Designing a nanobody against barrier-to-autointegration factor

The target is barrier-to-autointegration factor from Littorina saxatilis, a member of a family of small DNA-binding proteins.

Target sequence: MSQSTSQSTTQKHTAFVGAPMTNQPVTAIPGIGKVLGNRLNENGYPDAPAVYGQYLKDGKDPVTFKADMKADCGANSKQQSDCHGAMKEWGDQHFH

The binder is a nanobody of 117 residues, with this starting sequence: EVQLVESGGGLVQPGGSLRLSCVGSGRDFSDYSVGWYRQAPGQEPEFLARILVLGSTFYADSVKGRFTISRDLAKSTVYLQMDYLKPEDTAVYYCNANDRRRGESAWGQGTQVTVSS

This is the structural model for those sequences.
Amino acid sequence: MSQSTSQSTTQKHTAFVGAPMTNQPVTAIPGIGKVLGNRLNENGYPDAPAVYGQYLKDGKDPVTFKADMKADCGANSKQQSDCHGAMKEWGDQHFH
Amino acid sequence: EVQLVESGGGLVQPGGSLRLSCVGSGRDFSDYSVGWYRQAPGQEPEFLARILVLGSTFYADSVKGRFTISRDLAKSTVYLQMDYLKPEDTAVYYCNANDRRRGESAWGQGTQVTVSS
Repeated sequence: MSQSTSQSTTQKHTAFVGAPMTNQPVTAIPGIGKVLGNRLNENGYPDAPAVYGQYLKDGKDPVTFKADMKADCGANSKQQSDCHGAMKEWGDQHFH
Repeated sequence: EVQLVESGGGLVQPGGSLRLSCVGSGRDFSDYSVGWYRQAPGQEPEFLARILVLGSTFYADSVKGRFTISRDLAKSTVYLQMDYLKPEDTAVYYCNANDRRRGESAWGQGTQVTVSS
């Protein structure tokens, strides 16, 4: 196991993936703070379910989804990875 | 779907400037966020700048301070002003328009920029 957790990233990630996504703001998503969240809101993503919808439209492909987050809010590579990881794990935990 | 045409590319000396235009047609351009990308031969496409539906902008670190994105919605046009050009800015430049509410993403055909003395 080469991955270690940062305290704030782990807490935000755990809270996000462990809860229903309904009514969650985009800023609840790991990697998405106020600046990126405002851009997402402006660019047709009112909430976290809208971001998950784009993940599904991208076929759950990490490369496509990360490129869309860069294009739609300017996410850097770490923010892209955090956001993608949250989408993937949320889906894995809540779909059965 | 919106159709996009880029123009304004050409040959320019290092340190010079160019302004690229991206003209949209077929739909109301005000509904789109518009971005600029570039691709040099043998390289992956690189994001440069985007202007969002309500006018917010953001830039890649590599061009921040040198490139400025702007728009004129009455002309259905988005511009990329490129200043202090360097040889490494040589690439084909593409515009992209996204309407995420409609699920639409469109690309232009590209315009060549060459920075050489």

The site on the target comprises R39, N41, E42, N43, Q54, D68, K70, A71 and D72 in helices, and G44, Y45, C73 and G74 in loops. Numbering is sequential along each chain and follows no antibody scheme. Every effect reported here is computed from a predicted structure, and nothing is measured.

All edits are in the binder. Each variant is made from and compared with the parent, the best design up to that point.

1. L54Y, F58L and R100L come together. In CDR2, L54 touches target E42 and hydrogen-bonds to it through the backbone, while F58 lies against target R39, D72, C73 and G74. In CDR3, R100 contacts target Y45 and Q54 and forms salt bridges with D68 and D72. Is this variant predicted to bind more strongly than the parent? No, far more weakly. The model cannot place it reliably. Losing both a ring and a positive charge is a plausible cause, but the edits cannot be judged separately.

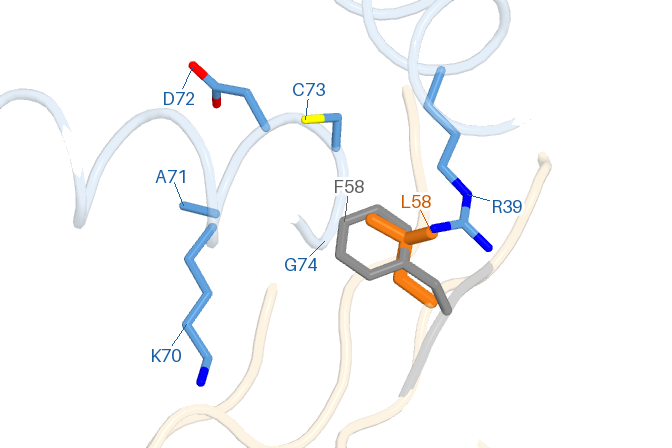
F58L overlaid on the parent's pose near target R39 and K70 to G74, with the old side chain gray, the new one orange and target residues blue. These views use one predicted model apiece and draw its polar contacts as dashes; some don't hold up in repeat predictions, and the text doesn't count them.

2. L52P, S56I and F58H all fall in CDR2. L52 rests against target R39, E42 and N43, S56 hydrogen-bonds to E42 through side chain and backbone, and F58 covers the patch around C73. Is binding expected to be worse? Yes, much worse. No dependable pose emerges. Proline constrains the backbone, isoleucine lacks a hydroxyl and histidine is more polar than phenylalanine, so any of them could contribute.

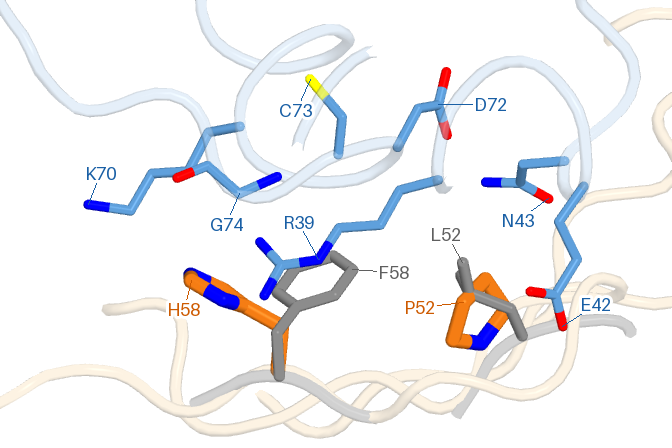
F58H and L52P overlaid on the parent's pose near target R39, E42, N43 and C73.

3. R101I replaces a CDR3 arginine whose only contact is target G44. Is its predicted effect affinity-enhancing, affinity-reducing or affinity-neutral? Affinity-neutral, and the parent stays. I101 just grazes G44. The arginine has no salt bridge to lose, which probably explains why its charge is dispensable.

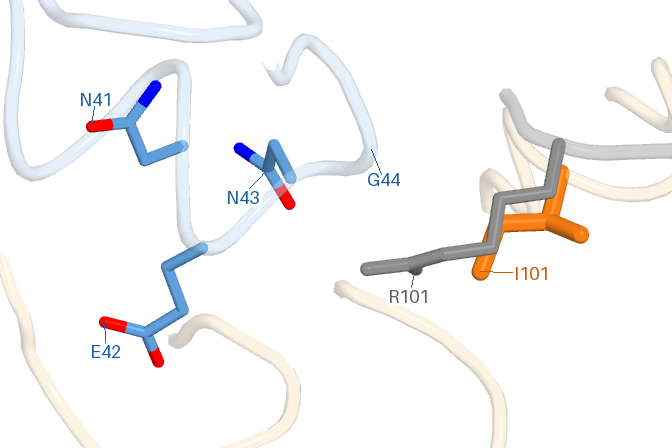
R101I beside target N41, E42, N43 and G44.

4. F58D changes only the ring lying against target R39, D72, C73 and G74. Would it help or hurt the modelled interaction? Hurt, badly. The binder's position becomes uncertain. Aspartate offers little nonpolar surface and would bring a negative charge near D72, so this patch probably needs the broad, uncharged ring.

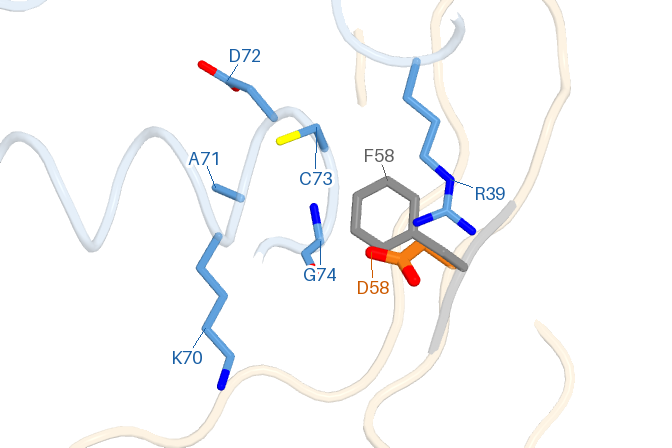
F58D overlaid on the parent's pose near target R39, D72, C73 and G74.

5. L52F, F58A and N98Y alter the two hydrophobic CDR2 residues that meet target R39, plus a CDR3 asparagine that brushes target A71 and D72. Is this a stronger predicted binder than the parent? No, a far weaker one. There is no trustworthy pose to inspect. Alanine removes the ring at 58, while the larger residues at 52 and 98 may crowd the interface.

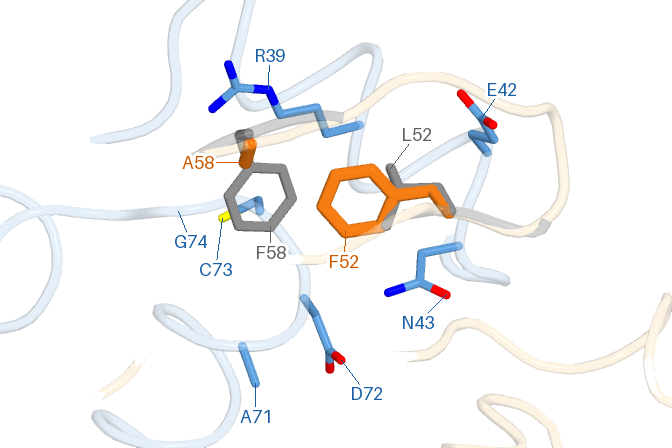
L52F and F58A overlaid on the parent's pose near target R39, E42, N43 and D72.

6. S33F, F58Y and R101D replace a CDR1 serine hydrogen-bonded to target N43, the ring over target C73 and G74, and the arginine beside target G44. Does the model make this a worse binder? Yes, by a wide margin. It finds no convincing arrangement. Phenylalanine cannot keep the serine's bond, and aspartate adds negative charge near an acidic site. With those edits present, tyrosine at 58 gets no test of its own.

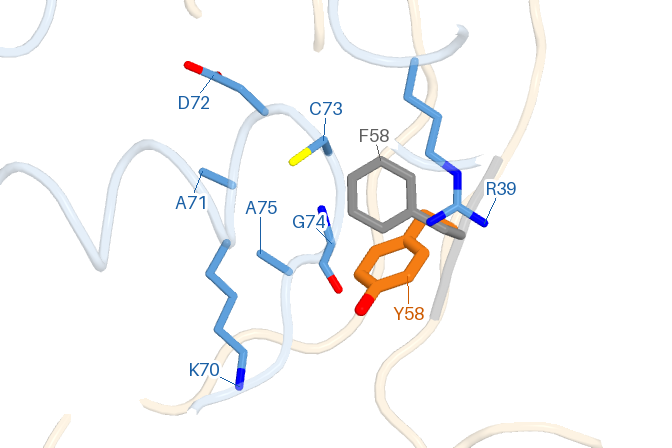
F58Y overlaid on the parent's pose near target R39 and K70 to A75.

7. D31E, L54D and N98L change a CDR1 residue with no steady contact, the leucine against target E42, and the asparagine at the edge of target A71 and D72. Is the set predicted to enhance affinity, reduce it or leave it alone? To reduce it. E31 still makes no steady contact, and L98 only skims target N43 and D72. D54 sits against the like-charged E42, and binder G55 and S56 lose their backbone bonds to that residue. Repulsion is a likely contributor, though L54D is not isolated.

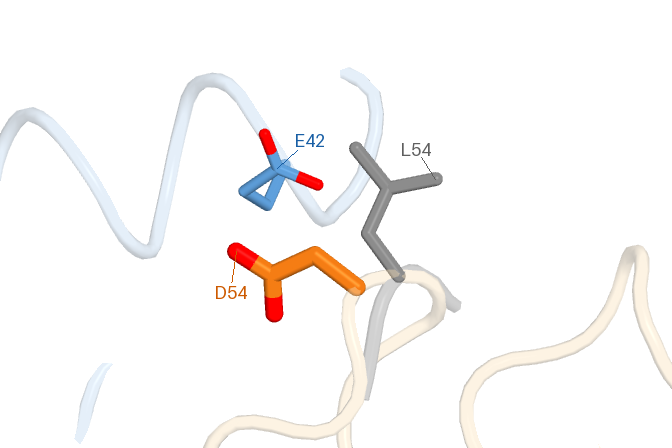
L54D next to target E42.

8. L52F, V53I and L54R alter three consecutive CDR2 residues. L52 contacts target R39, E42 and N43, V53 lightly touches the last two, and L54 bonds to E42 through its backbone. Should these edits help or hurt predicted binding? Hurt, severely. The pose is unreliable. An arginine near E42 looks attractive by charge, but three larger side chains may be more than the loop can accommodate.

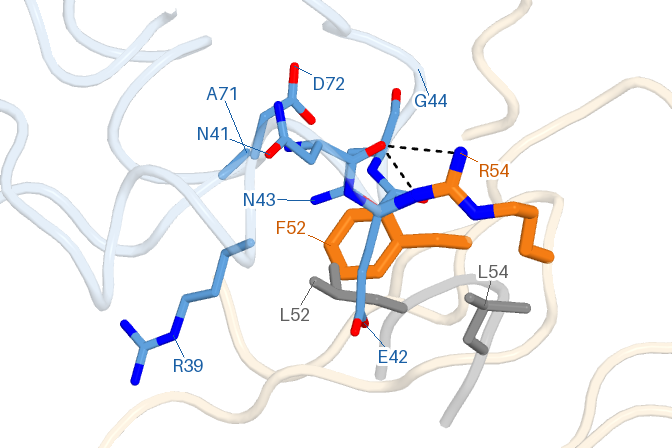
L52F and L54R with target R39, E42, N43 and neighbouring residues.

9. N98R lengthens the CDR3 residue that makes only faint contact with target A71 and D72. Is the variant expected to bind more strongly than the parent? Yes, and it becomes the new parent. R98 forms a salt bridge with D72, lies against target N43 and Y45, and hydrogen-bonds to Y45 and the N43 backbone. Its reach and positive charge appear to suit this acidic, polar patch. Elsewhere, framework Y37 and F47 meet A71, and binder V53 gains a backbone bond to target E42 as G55 and S56 lose their bonds to it.

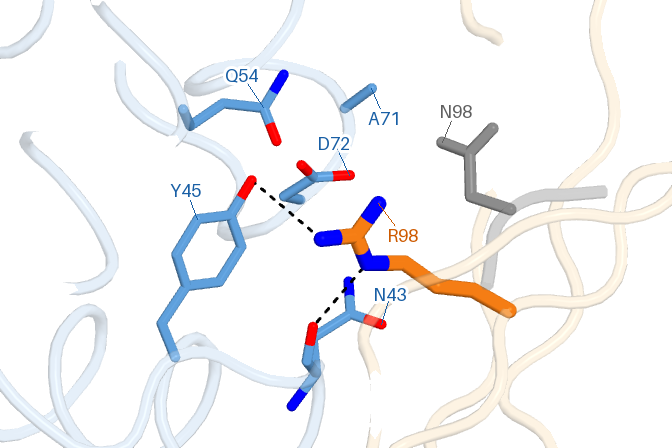
N98R among target N43, Y45, Q54, A71 and D72.

10. R98F puts a ring in place of the arginine bonded to target N43, Y45 and D72. Is predicted binding worse for it? Yes, far worse. F98 keeps only a glancing contact with N43, and binder Y37 leaves target A71. Phenylalanine can form neither the salt bridge nor the side-chain hydrogen bonds, which suggests that bulk alone is not what arginine contributes.

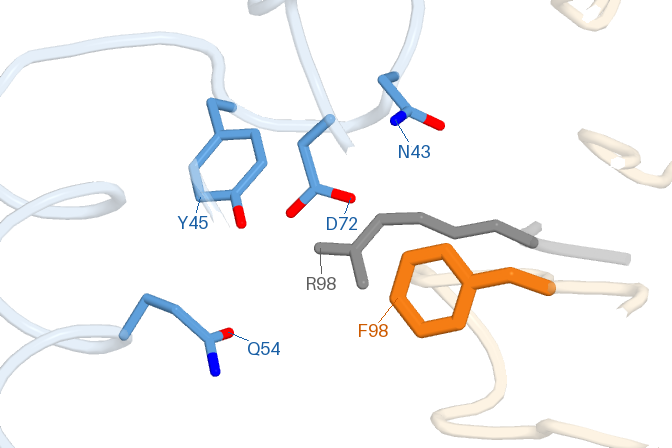
R98F near target N43, Y45, Q54 and D72.

11. R100Y edits an arginine that, in the current parent, makes a backbone-to-backbone hydrogen bond with target G44. Does it count as enhancing, reducing or neutral for computed affinity? Reducing. Y100 rests against G44 without that bond, and binder V53 loses its bond to target E42. Backbone bonds need no particular side chain, so the explanation is incomplete. Removing a positive charge near an acidic surface may also matter.

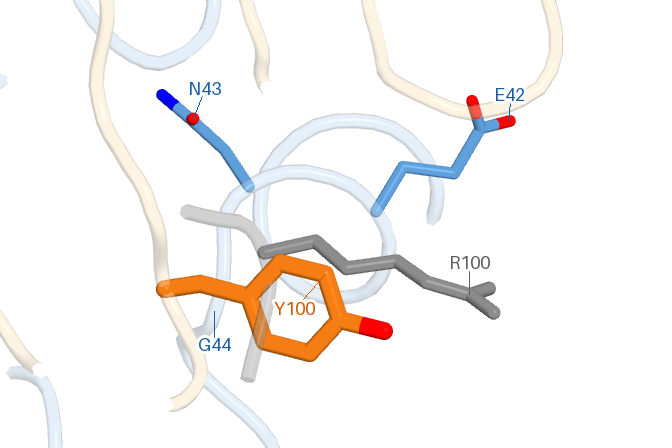
R100Y beside target E42, N43 and G44.

12. R98K swaps one positive residue for another where arginine engages target N43, Y45 and D72. Would that help or hurt in the model? Hurt, though less than phenylalanine does. K98 keeps the salt bridge with D72 but loses the contacts with N43 and Y45. Charge seems to supply only part of the benefit, since arginine's flat guanidinium group can donate hydrogen bonds to several partners across a wider span.

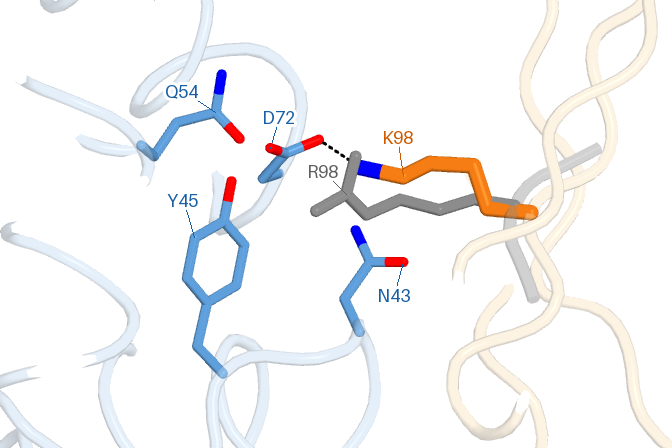
R98K near target N43, Y45, Q54 and D72.

13. V53T, L54D and R98N change two residues whose backbones bond to target E42, along with the arginine paired with target D72. Is stronger binding predicted? No, much weaker binding. The complex cannot be modelled with confidence. Restoring asparagine undoes the earlier gain, and aspartate at 54 again risks repelling E42. The threonine's effect is unknown.

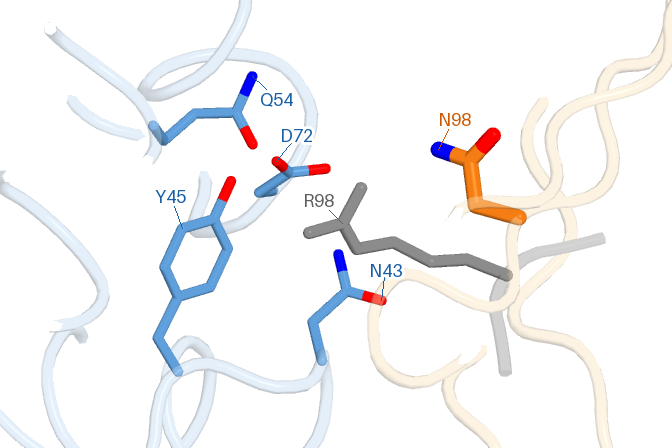
R98N near target N43, Y45, Q54 and D72.

14. L52Y, L54Y and F58L rearrange CDR2's hydrophobic residues. L52 touches target R39, E42 and N43, L54 touches E42, and F58 now meets R39, A71, C73 and G74. Is the variant modelled as a worse binder? Yes, far worse. No credible pose results. Rings added at 52 and 54 apparently cannot make up for the one removed at 58, and may themselves be too large.

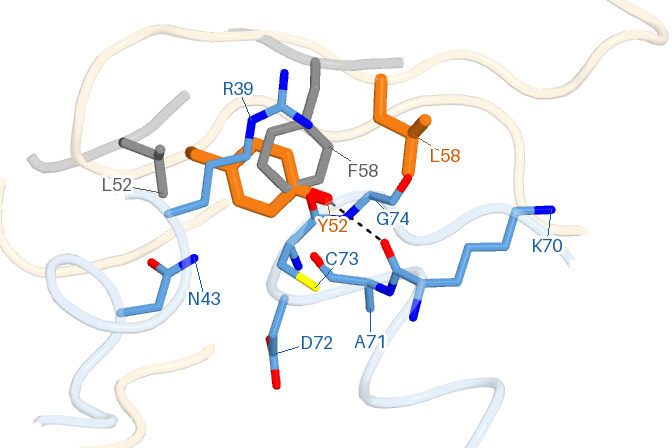
L52Y and F58L with target R39, N43 and K70 to G74.

15. R98Y offers a hydroxyl-bearing ring in place of the arginine that bonds to target N43, Y45 and D72. Is its expected effect on affinity enhancing, reducing or neutral? Strongly reducing. The binder has no reliable placement. Tyrosine can hydrogen-bond, but it is rigid and uncharged, so it probably cannot reproduce arginine's network.

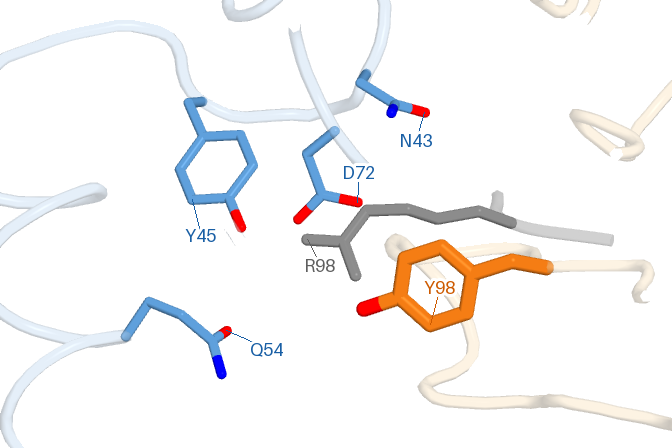
R98Y near target N43, Y45, Q54 and D72.

16. V34F, V53I and R98F replace a CDR1 valine with no steady contact, the valine whose backbone bonds to target E42, and the arginine bridging to target D72. Do they help or hurt predicted binding? Hurt, greatly. F34 makes no steady contact either, I53 only brushes E42, and F98 touches target N43 and D72 without bonding to them. R98F alone causes a large loss, so it may account for this one.

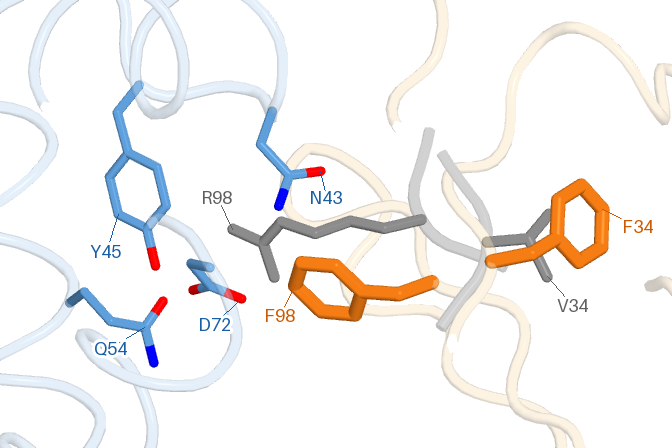
R98F and V34F, shown with target N43, Y45, Q54 and D72.

17. L54G, S56T and S105E come together. L54 leans on target E42 and bonds to it through the backbone, S56 now only grazes E42, and S105 in CDR3 has no steady contact. Is this a stronger predicted binder than the parent? Yes, and all three edits are carried forward. The backbones of G54, G55 and T56 all hydrogen-bond to E42, as does the T56 side chain, while E105 makes no steady contact. Binder V53 gives up its bond to E42, and R98 trades its bond to the target N43 backbone for a salt bridge with D68. Glycine's flexibility may let the loop curl around the carboxylate, but no single edit can take the credit.

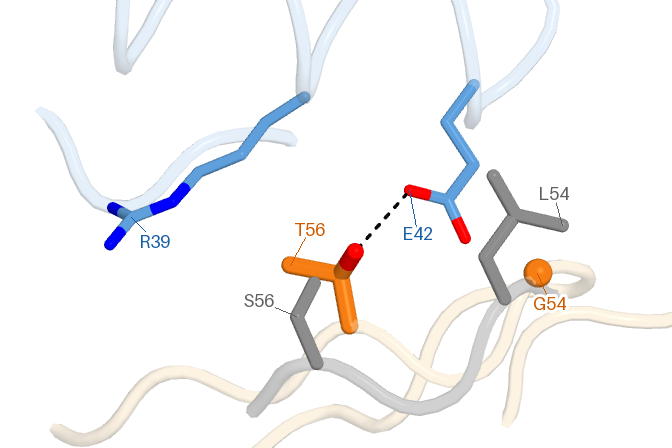
L54G and S56T beside target R39 and E42.

18. S33Y, F58G and R98Y replace the serine bonded to target N43, the ring spanning target R39 and A71 to G74, and the arginine paired with target D68 and D72. Is binding computed to be worse? Yes, much worse. The model settles on no dependable pose. R98Y is damaging by itself in the previous parent, and glycine at 58 probably compounds the loss by leaving its patch uncovered.

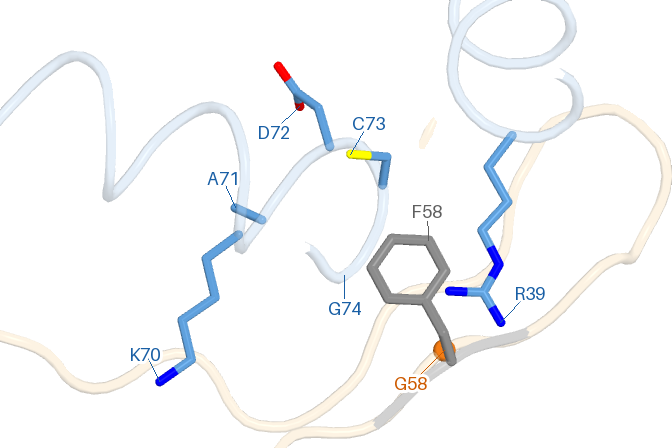
F58G overlaid on the parent's pose near target R39 and K70 to G74.

19. S33F, R50K and V53S change the serine bonded to target N43, a CDR2 arginine hydrogen-bonded to the target A71 backbone, and a valine in light contact with target E42. Is the predicted effect affinity-enhancing, affinity-reducing or affinity-neutral? Sharply affinity-reducing. The pose is too uncertain to read contacts from. A ring may not fit at 33, and the shorter lysine may miss A71, but neither idea is tested alone.

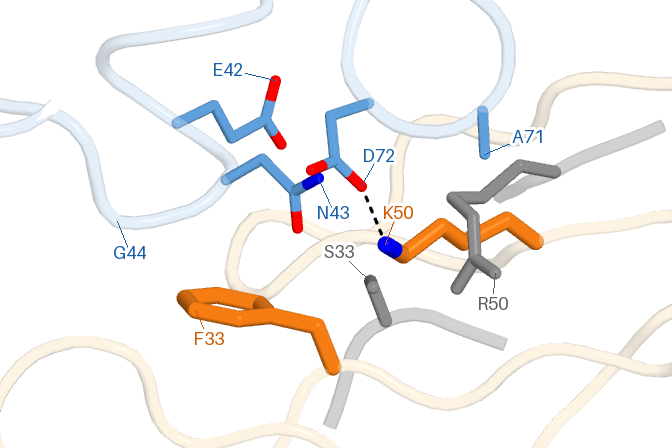
R50K and S33F with target E42, N43, G44, A71 and D72.

The best design overall is variant 17, which carries L54G, S56T, N98R and S105E. It has a confidently modelled interface and is predicted to bind far better than the starting design.

Final sequence: EVQLVESGGGLVQPGGSLRLSCVGSGRDFSDYSVGWYRQAPGQEPEFLARILVGGTTFYADSVKGRFTISRDLAKSTVYLQMDYLKPEDTAVYYCNARDRRRGEEAWGQGTQVTVSS

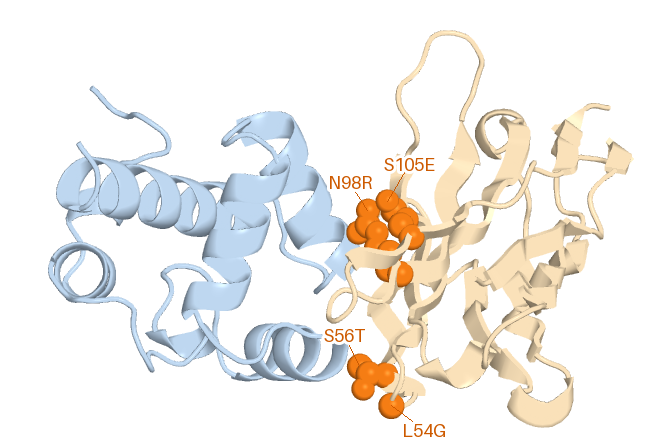
The final complex, with the target pale blue, the binder pale orange and the side chains that differ from the start as orange spheres.

Against this target, the predictions favor arginines in CDR3 facing the acidic pair D68 and D72. The clearest case is binder position 98, where lysine is a partial substitute and aromatic rings fare far worse. Arginine is also preferred to tyrosine at 100, and in the final design it reaches both target aspartates as well as Y45 and Q54. Position 101 tolerates isoleucine.

In CDR2, the predictions favor a G54, G55 and T56 turn that surrounds target E42 with hydrogen bonds, although its two edits are tested only together and alongside S105E. They also favor keeping phenylalanine at 58, over target R39 and A71 to G74. Every variant that replaces it does far worse, though only aspartate is tried alone.

The binder's L52 against target R39, E42 and N43, its S33 bonded to N43, and its R50 and F47 at A71 complete the main contacts. They are best left alone on present evidence, which comes from combined edits or, for F47, from contacts only. The predictions argue most firmly against losing the ring at 58 or the arginine at 98, and more tentatively against an acidic residue at 54 or rings at 33 and 52.